# Fitting a minibinder to a bacterial transcriptional regulator

A protein surface rich in leucine, valine and phenylalanine poses a problem of shape. Its side chains offer no hydrogen bonds, so a partner must cover them closely while accommodating the polar groups around them. The site studied here, on a bacterial anaerobic benzoate catabolism transcriptional regulator, was such a surface, formed by helices and their adjoining loops.

All structures and outcomes below were predicted by computer, and experiments might tell a different story.

Target sequence: MSLHELNRVFGTRIKEIRISKGLTQEKLAEHLQIHRTFVGQIERAEKNISLSTLGKIAEKLEINVAELLKEQQSK

Starting binder sequence: MSFEELERLALSSSVAETLEGMRRMAEEEGISPEELARRFGEYARRKGLKKAALMAELAIEFFRQLRERARRAQ

Predicted complex (target, then binder):
Amino acid sequence: MSLHELNRVFGTRIKEIRISKGLTQEKLAEHLQIHRTFVGQIERAEKNISLSTLGKIAEKLEINVAELLKEQQSK
Amino acid sequence: MSFEELERLALSSSVAETLEGMRRMAEEEGISPEELARRFGEYARRKGLKKAALMAELAIEFFRQLRERARRAQ
């Protein structure tokens, strides 16, 4: 799996979970104390993600970090 | 590569780069990447290495899904 494919999976799952919790990109960015633009870049797979950043996202979304790899089978 | 070196890689690189390193290490050791990730997790928990344990948890799921996708491919 390429680096871009992995980043795409992370971005897709982060978006899905954010929406399921009723959060806008802006609200998620507030929770993470980062700029909204960075959240958008992550969701569009425009950024490589460090372990530290991914851990912070999972913590704030109150999920296990492995859930960020569990792509939904249905669209 | 040793588990100490893998831990340092996990802390200094992206998640994707670390997973590629783990895949290479597993190939060199002659075991599946998923098995390597499980052993790394045991190492991390035994040593109290919280970030390494987090990386191992990600890696176990990543390699499990990669194996399942490969088995289901035509």
């Amino acid at each position: 799996m390429s680096l871009h494919e992995l980043n795409r999976v992370f971005g897709t799952r982060i978006k899905e979970i954010r929406i399921s919790k009723g959060l806008t990109q802006e609200k998620l960015a507030e929770h993470l104390q980062i700029h909204r633009t960075f959240v958008g870049q992550i969701e569009r797979a425009e950024k490589n993600i460090s372990l530290s950043t991914l851990g912070k996202i999972a913590e704030k979304l109150e999920i296990n970090v492995a859930e960020l790899l569990k792509e939904q089978q249905s669209k | 590569m040793s588990f100490e070196e893998l831990e340092r890689l996990a802390l200094s690189s992206s998640v994707a780069e670390t997973l590629e390193g783990m895949r290479r290490m597993a190939e060199e050791e002659g075991i599946s990447p998923e098995e390597l990730a499980r052993r790394f997790g045991e190492y991390a928990r035994r040593k109290g290495l919280k970030k390494a344990a987090l990386m191992a948890e990600l890696a176990i799921e990543f390699f499990r899904q990669l194996r399942e996708r490969a088995r289901r491919a035509q």

The 74-residue binder initially met the target mainly through Val15 and Ala16 in its second helix and through one face of its fourth helix, from Leu54 to Arg69. Each mutant was made from, and compared with, the working design, meaning the best sequence up to that point.

## Glu61→Ile

Glu61, in the binder's fourth helix, rested against target Ala66 and Leu69. Replacing it with isoleucine was computed to be neutral, so glutamate stayed. Isoleucine touched the same residues, suggesting that this contact did not depend on charge.

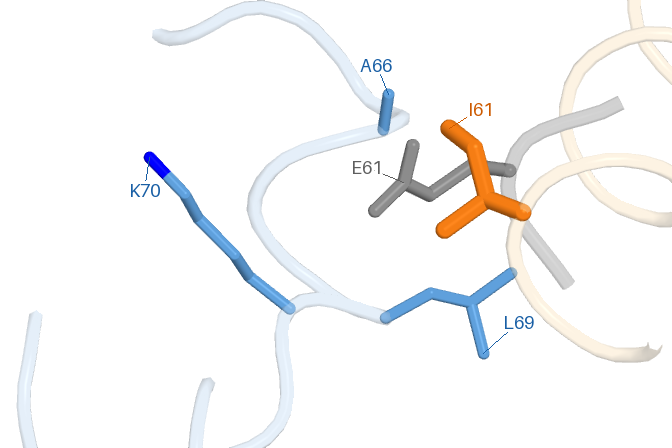
Glu61→Ile, with the old side chain in gray, the new one in orange, and target Ala66, Leu69 and Lys70 in blue. Only one of the repeated predictions is pictured each time, with dashes for its possible hydrogen bonds; the text goes by what most predictions agree on, which may be fewer bonds.

## Met55→Ile

In the same helix, Met55 lay against target Leu51. The isoleucine mutant was computed to be unfavorable and was dropped. It still reached Leu51, but a side chain branched near the backbone may have adapted to that surface less well than flexible methionine.

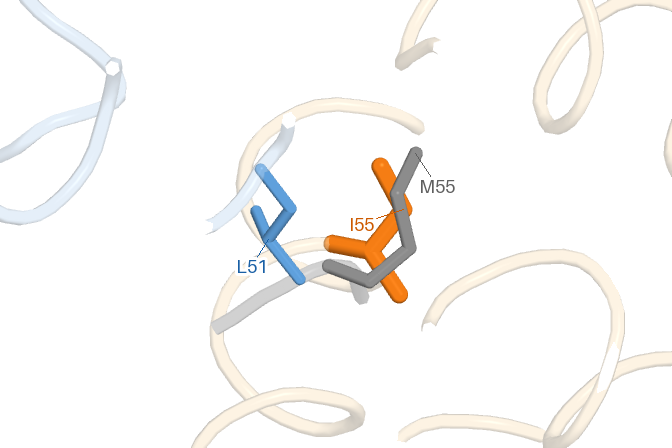
Met55→Ile beside target Leu51.

## Arg69→His

Arg69, late in the fourth helix, formed a salt bridge with target Glu71. Histidine made no appreciable computed difference and was not adopted. It only grazed target Met1, while binder Gln65 gained contact with that methionine, perhaps offsetting the lost charge pair.

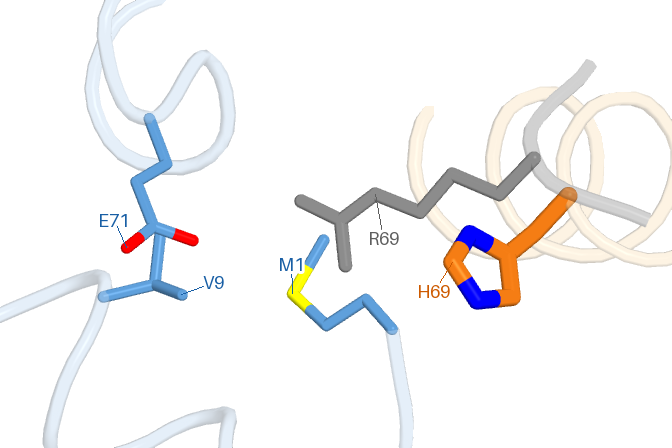
Arg69→His with target Met1, Val9 and Glu71.

## Val15→Leu

Val15, in the second helix, nestled against target Phe10 and Leu51, and its backbone hydrogen-bonded to that of target Ile49. Leucine was computed to be unfavorable, leaving valine in place. Of those contacts only Phe10 survived, and binder Leu58 also lost target Leu54. The longer side chain probably held the two backbones apart.

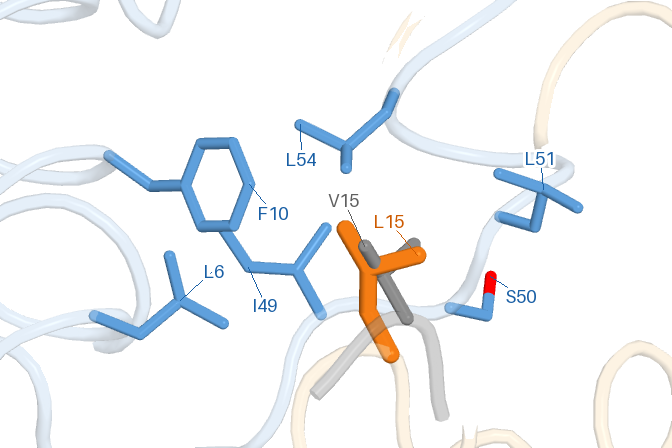
Val15→Leu among target Phe10, Ile49, Leu51 and Leu54.

## Leu58→Met

From the middle of the fourth helix, Leu58 touched target Leu54, Val65 and Leu69. The computed effect of methionine was unfavorable, and the mutant was set aside. It kept these partners and added target Phe10, so the contacts did not explain the result. One possible cost was immobilizing a more flexible side chain.

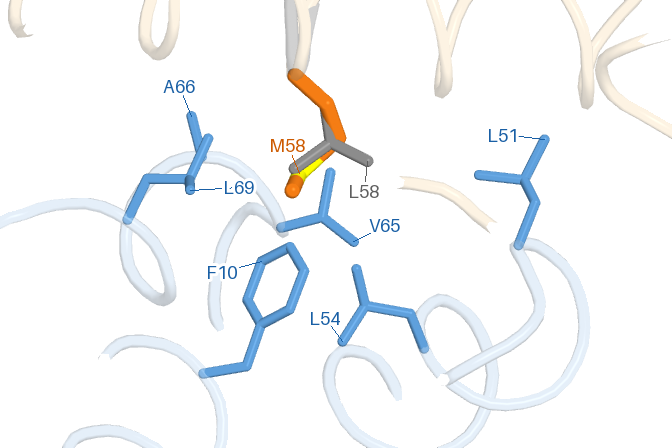
Leu58→Met facing target Phe10, Leu54, Val65 and Leu69.

## Glu17→Tyr

Glu17, in the second helix, had no consistent partner on the target. With tyrosine there, the prediction was essentially unchanged, and the working design stood. The ring reached target Leu3, but apparently this peripheral contact added little.

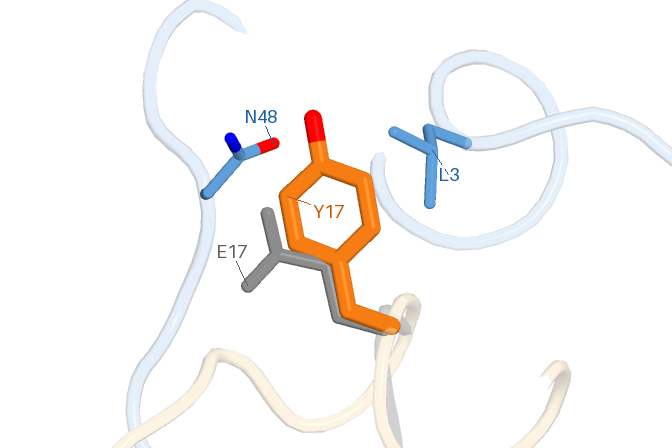
Glu17→Tyr near target Leu3 and Asn48.

## Met55→Phe

Binder Met55, the neighbor of target Leu51, was next replaced with phenylalanine. This was computed to be unfavorable and was not kept. The ring still met Leu51, and binder Arg72 gained a salt bridge to target Glu71, while binder Leu58 lost target Leu54. As with isoleucine, a stiffer shape may have fitted less comfortably than methionine.

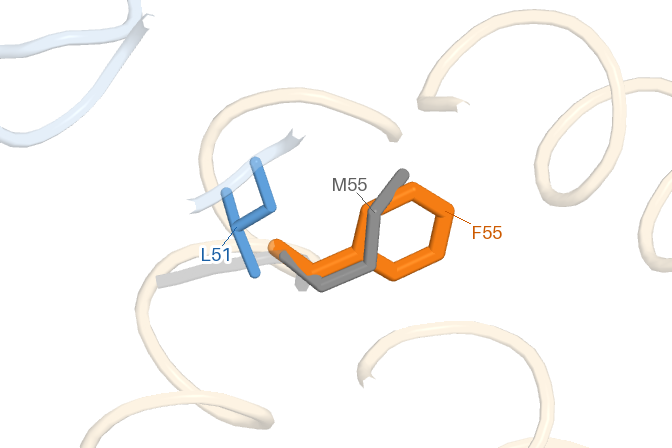
Met55→Phe next to target Leu51.

## Ala53→Gln

Ala53 sat in the fourth helix without any lasting target contact. Glutamine was computed to be neutral, and alanine was retained. The longer side chain found no partner either, probably because this position lay outside the interface.

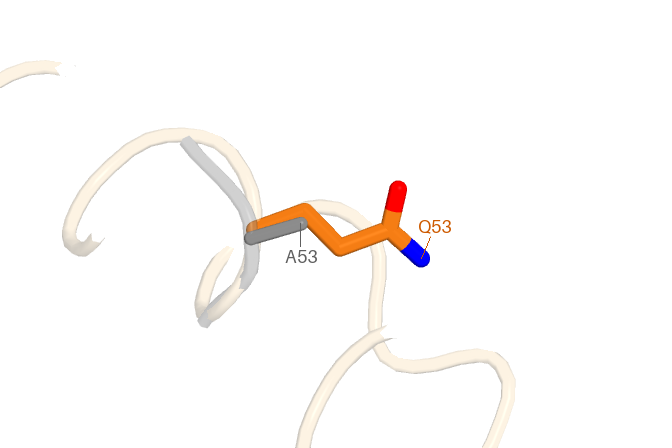
Ala53→Gln, with no target residue close enough to be drawn.

## Val15→Phe

This mutant put an aromatic ring in place of binder Val15, which touched target Phe10 and Leu51 and shared a backbone hydrogen bond with target Ile49. It was computed to be strongly unfavorable and was discarded. No reliable bound arrangement emerged, so new contacts could not be assigned. Together with the leucine result, this suggested a space too tight for side chains larger than valine.

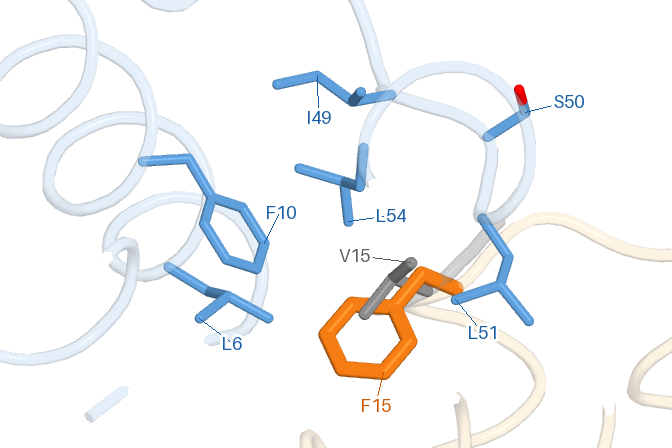
Val15→Phe with target Phe10, Ile49, Leu51 and their neighbors.

## Ala70→Glu

Near the end of the fourth helix, Ala70 made no persistent contact with the target. Introducing glutamate left the computed outcome about level, so it was not carried forward. It likewise engaged nothing, and its charge presumably faced solvent.

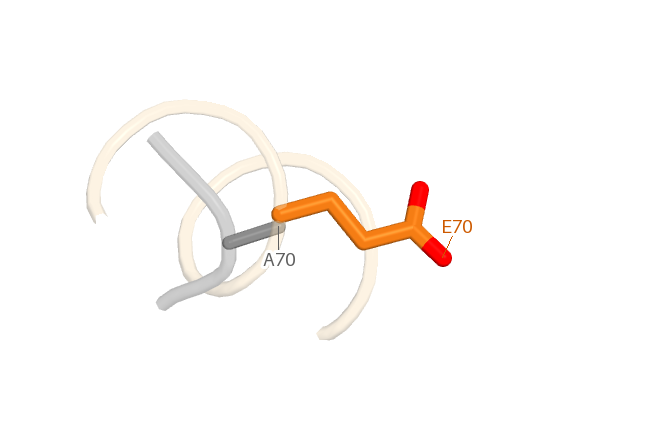
Ala70→Glu, with no target residue near enough to show.

## Ala10→Phe

Ala10, in the binder's first helix, only brushed target Leu51. Phenylalanine at this position was computed to be unfavorable, and alanine remained. The ring made fuller contact with Leu51, which did not account for the decline, although its bulk might have crowded other binder residues around that leucine.

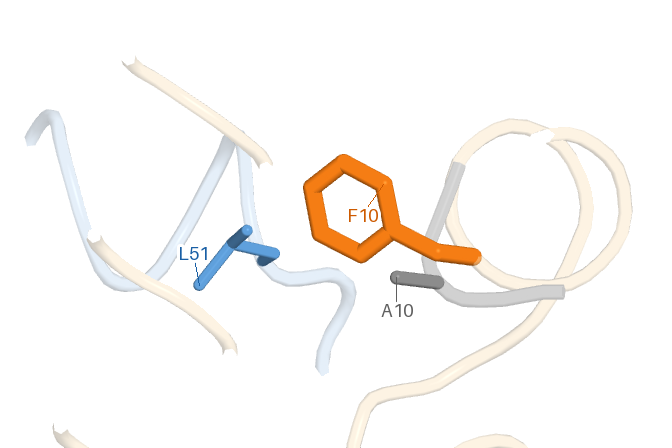
Ala10→Phe alongside target Leu51.

## Leu58→Phe

Binder Leu58, set against target Leu54, Val65 and Leu69, was this time exchanged for phenylalanine. The replacement was computed to be neutral and was not adopted. The ring held the same partners, binder Val15 traded target Phe10 for Leu54, and binder Phe62 gained target Leu69. The interface seemed able to rearrange around a rigid ring without net benefit.

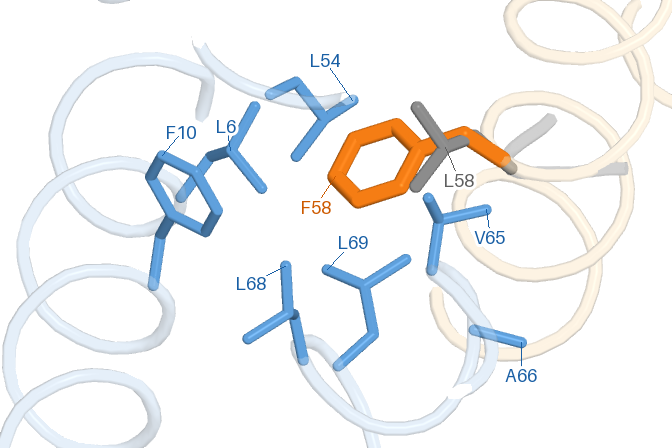
Leu58→Phe amid target Phe10, Leu54, Val65 and Leu69.

## Arg69→Leu

Leucine took the place of binder Arg69, the salt-bridge partner of target Glu71. The computed result was unfavorable, so arginine stayed. Leucine made only glancing contact with target Met1, and binder Gln65 settled against target Leu69. Because histidine had given up the same salt bridge without penalty, the likelier problem was a wholly nonpolar side chain near a charged group.

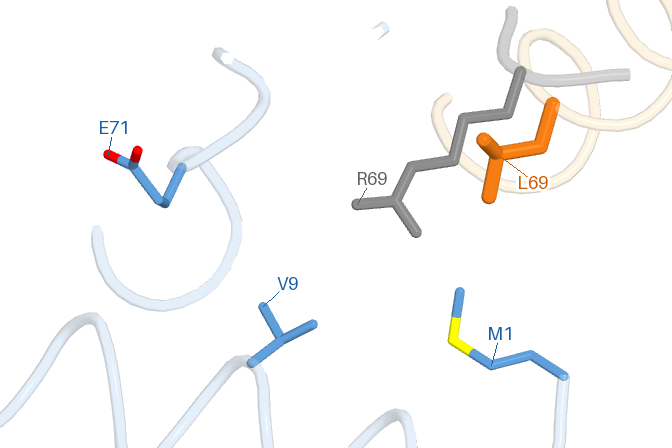
Arg69→Leu near target Met1, Val9 and Glu71.

## Ala16→Phe

Ala16, in the second helix, touched target Leu3. Its replacement with phenylalanine was computed to be favorable, and this mutant became the working design. The ring spread across target Ser2, Leu3 and Leu6, probably covering nonpolar surface that a methyl group had left exposed. That gain evidently outweighed losses elsewhere: binder Val15 gave up its backbone hydrogen bond to target Ile49, and binder Leu58 its contact with target Leu54. Neither interaction, it seemed, was indispensable.

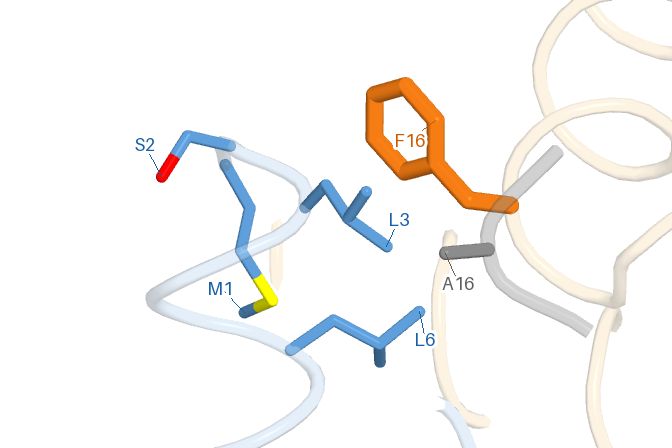
Ala16→Phe with target Met1, Ser2, Leu3 and Leu6.

## Lys51→Leu

In the new working design, Lys51 of the fourth helix hydrogen-bonded to target Ser52. Leucine was computed to be unfavorable here, and lysine was kept. The new side chain leaned on target Leu51 but could not form the hydrogen bond, and the nonpolar contact was apparently poor compensation.

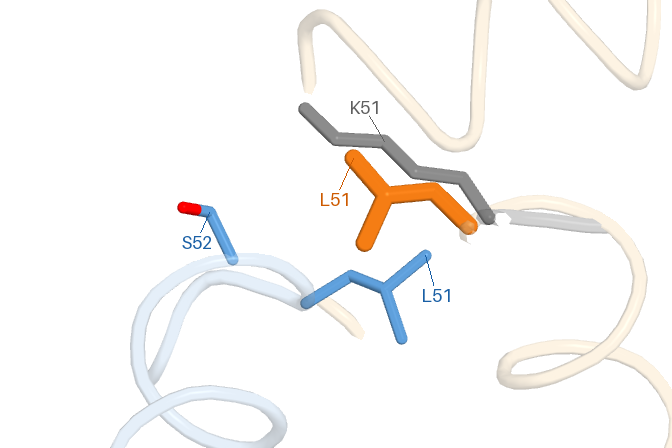
Binder Lys51→Leu beside target Leu51 and Ser52.

## Arg69→Glu

This replacement reversed the charge of binder Arg69, which paired with target Glu71. The effect was computed to be severely unfavorable, and the working design was left as it stood. The binder could no longer be placed on the target with confidence. Repulsion from target Glu71, and possibly Glu5, offered a plausible reason why glutamate fared so poorly where histidine had been tolerated.

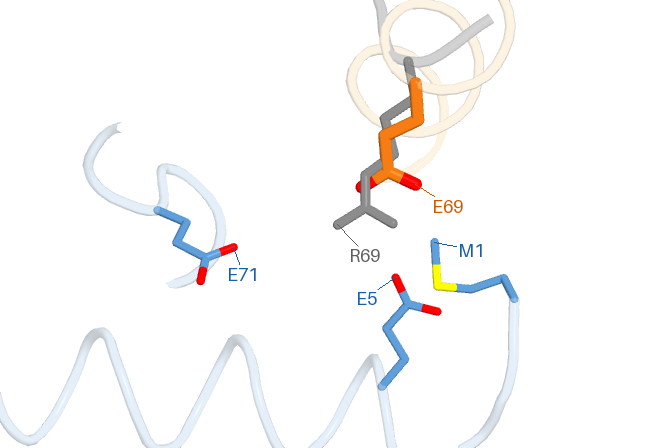
Arg69→Glu with target Met1, Glu5 and Glu71.

## Gln65→Leu

Gln65, in the fourth helix, made a hydrogen bond to the backbone of target Leu69. The leucine mutant was computed to be favorable and took over as the working design. In place of that bond, leucine fitted against target Met1, Val9 and Glu71. A hydrogen bond at an interface's edge competes with water, so burying nonpolar surface may have been worth more here.

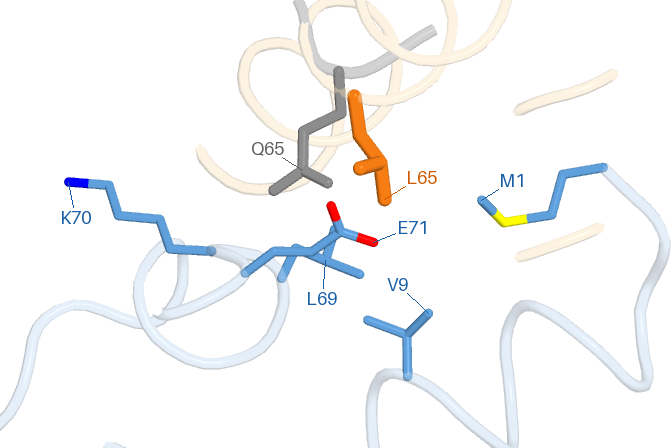
Gln65→Leu among target Met1, Val9, Leu69 and Glu71.

## The final design: Ala16→Phe with Gln65→Leu

The best design overall carried these two replacements. It was computed to be far more favorable than the starting binder, and its interface was predicted with confidence.

Final binder sequence: MSFEELERLALSSSVFETLEGMRRMAEEEGISPEELARRFGEYARRKGLKKAALMAELAIEFFRLLRERARRAQ

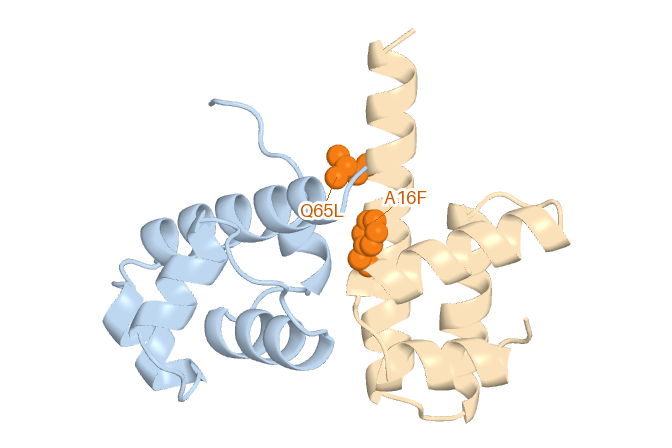
The final complex, with the target in pale blue, the binder in pale orange, and binder Phe16 and Leu65 as orange spheres.

## What this target wanted from a binder

The predictions favored a nonpolar core of well-matched shapes. In the final model, binder Val15, Leu54 and Met55 gathered around target Leu51, while binder Leu58 covered target Phe10, Val65 and Leu69. Among the residues tried, binder position 15 preferred compact valine, position 55 preferred flexible methionine, and position 58 accepted leucine or phenylalanine.

The predicted gains lay toward the target's amino terminus. There an aromatic ring at binder position 16 covered target Leu3 and Leu6, and leucine at position 65 joined binder Phe62 and Leu66 around target Met1. At the rim, the predictions favored keeping binder Lys51 for its hydrogen bond to target Ser52, and arginine or histidine at binder position 69, near target Glu71.

They argued against extra bulk at binder positions 10 and 15, isoleucine or phenylalanine at 55, methionine at 58, and leucine at 51 or 69. The heaviest predicted penalties came from an aromatic ring at position 15 and a negative charge at position 69.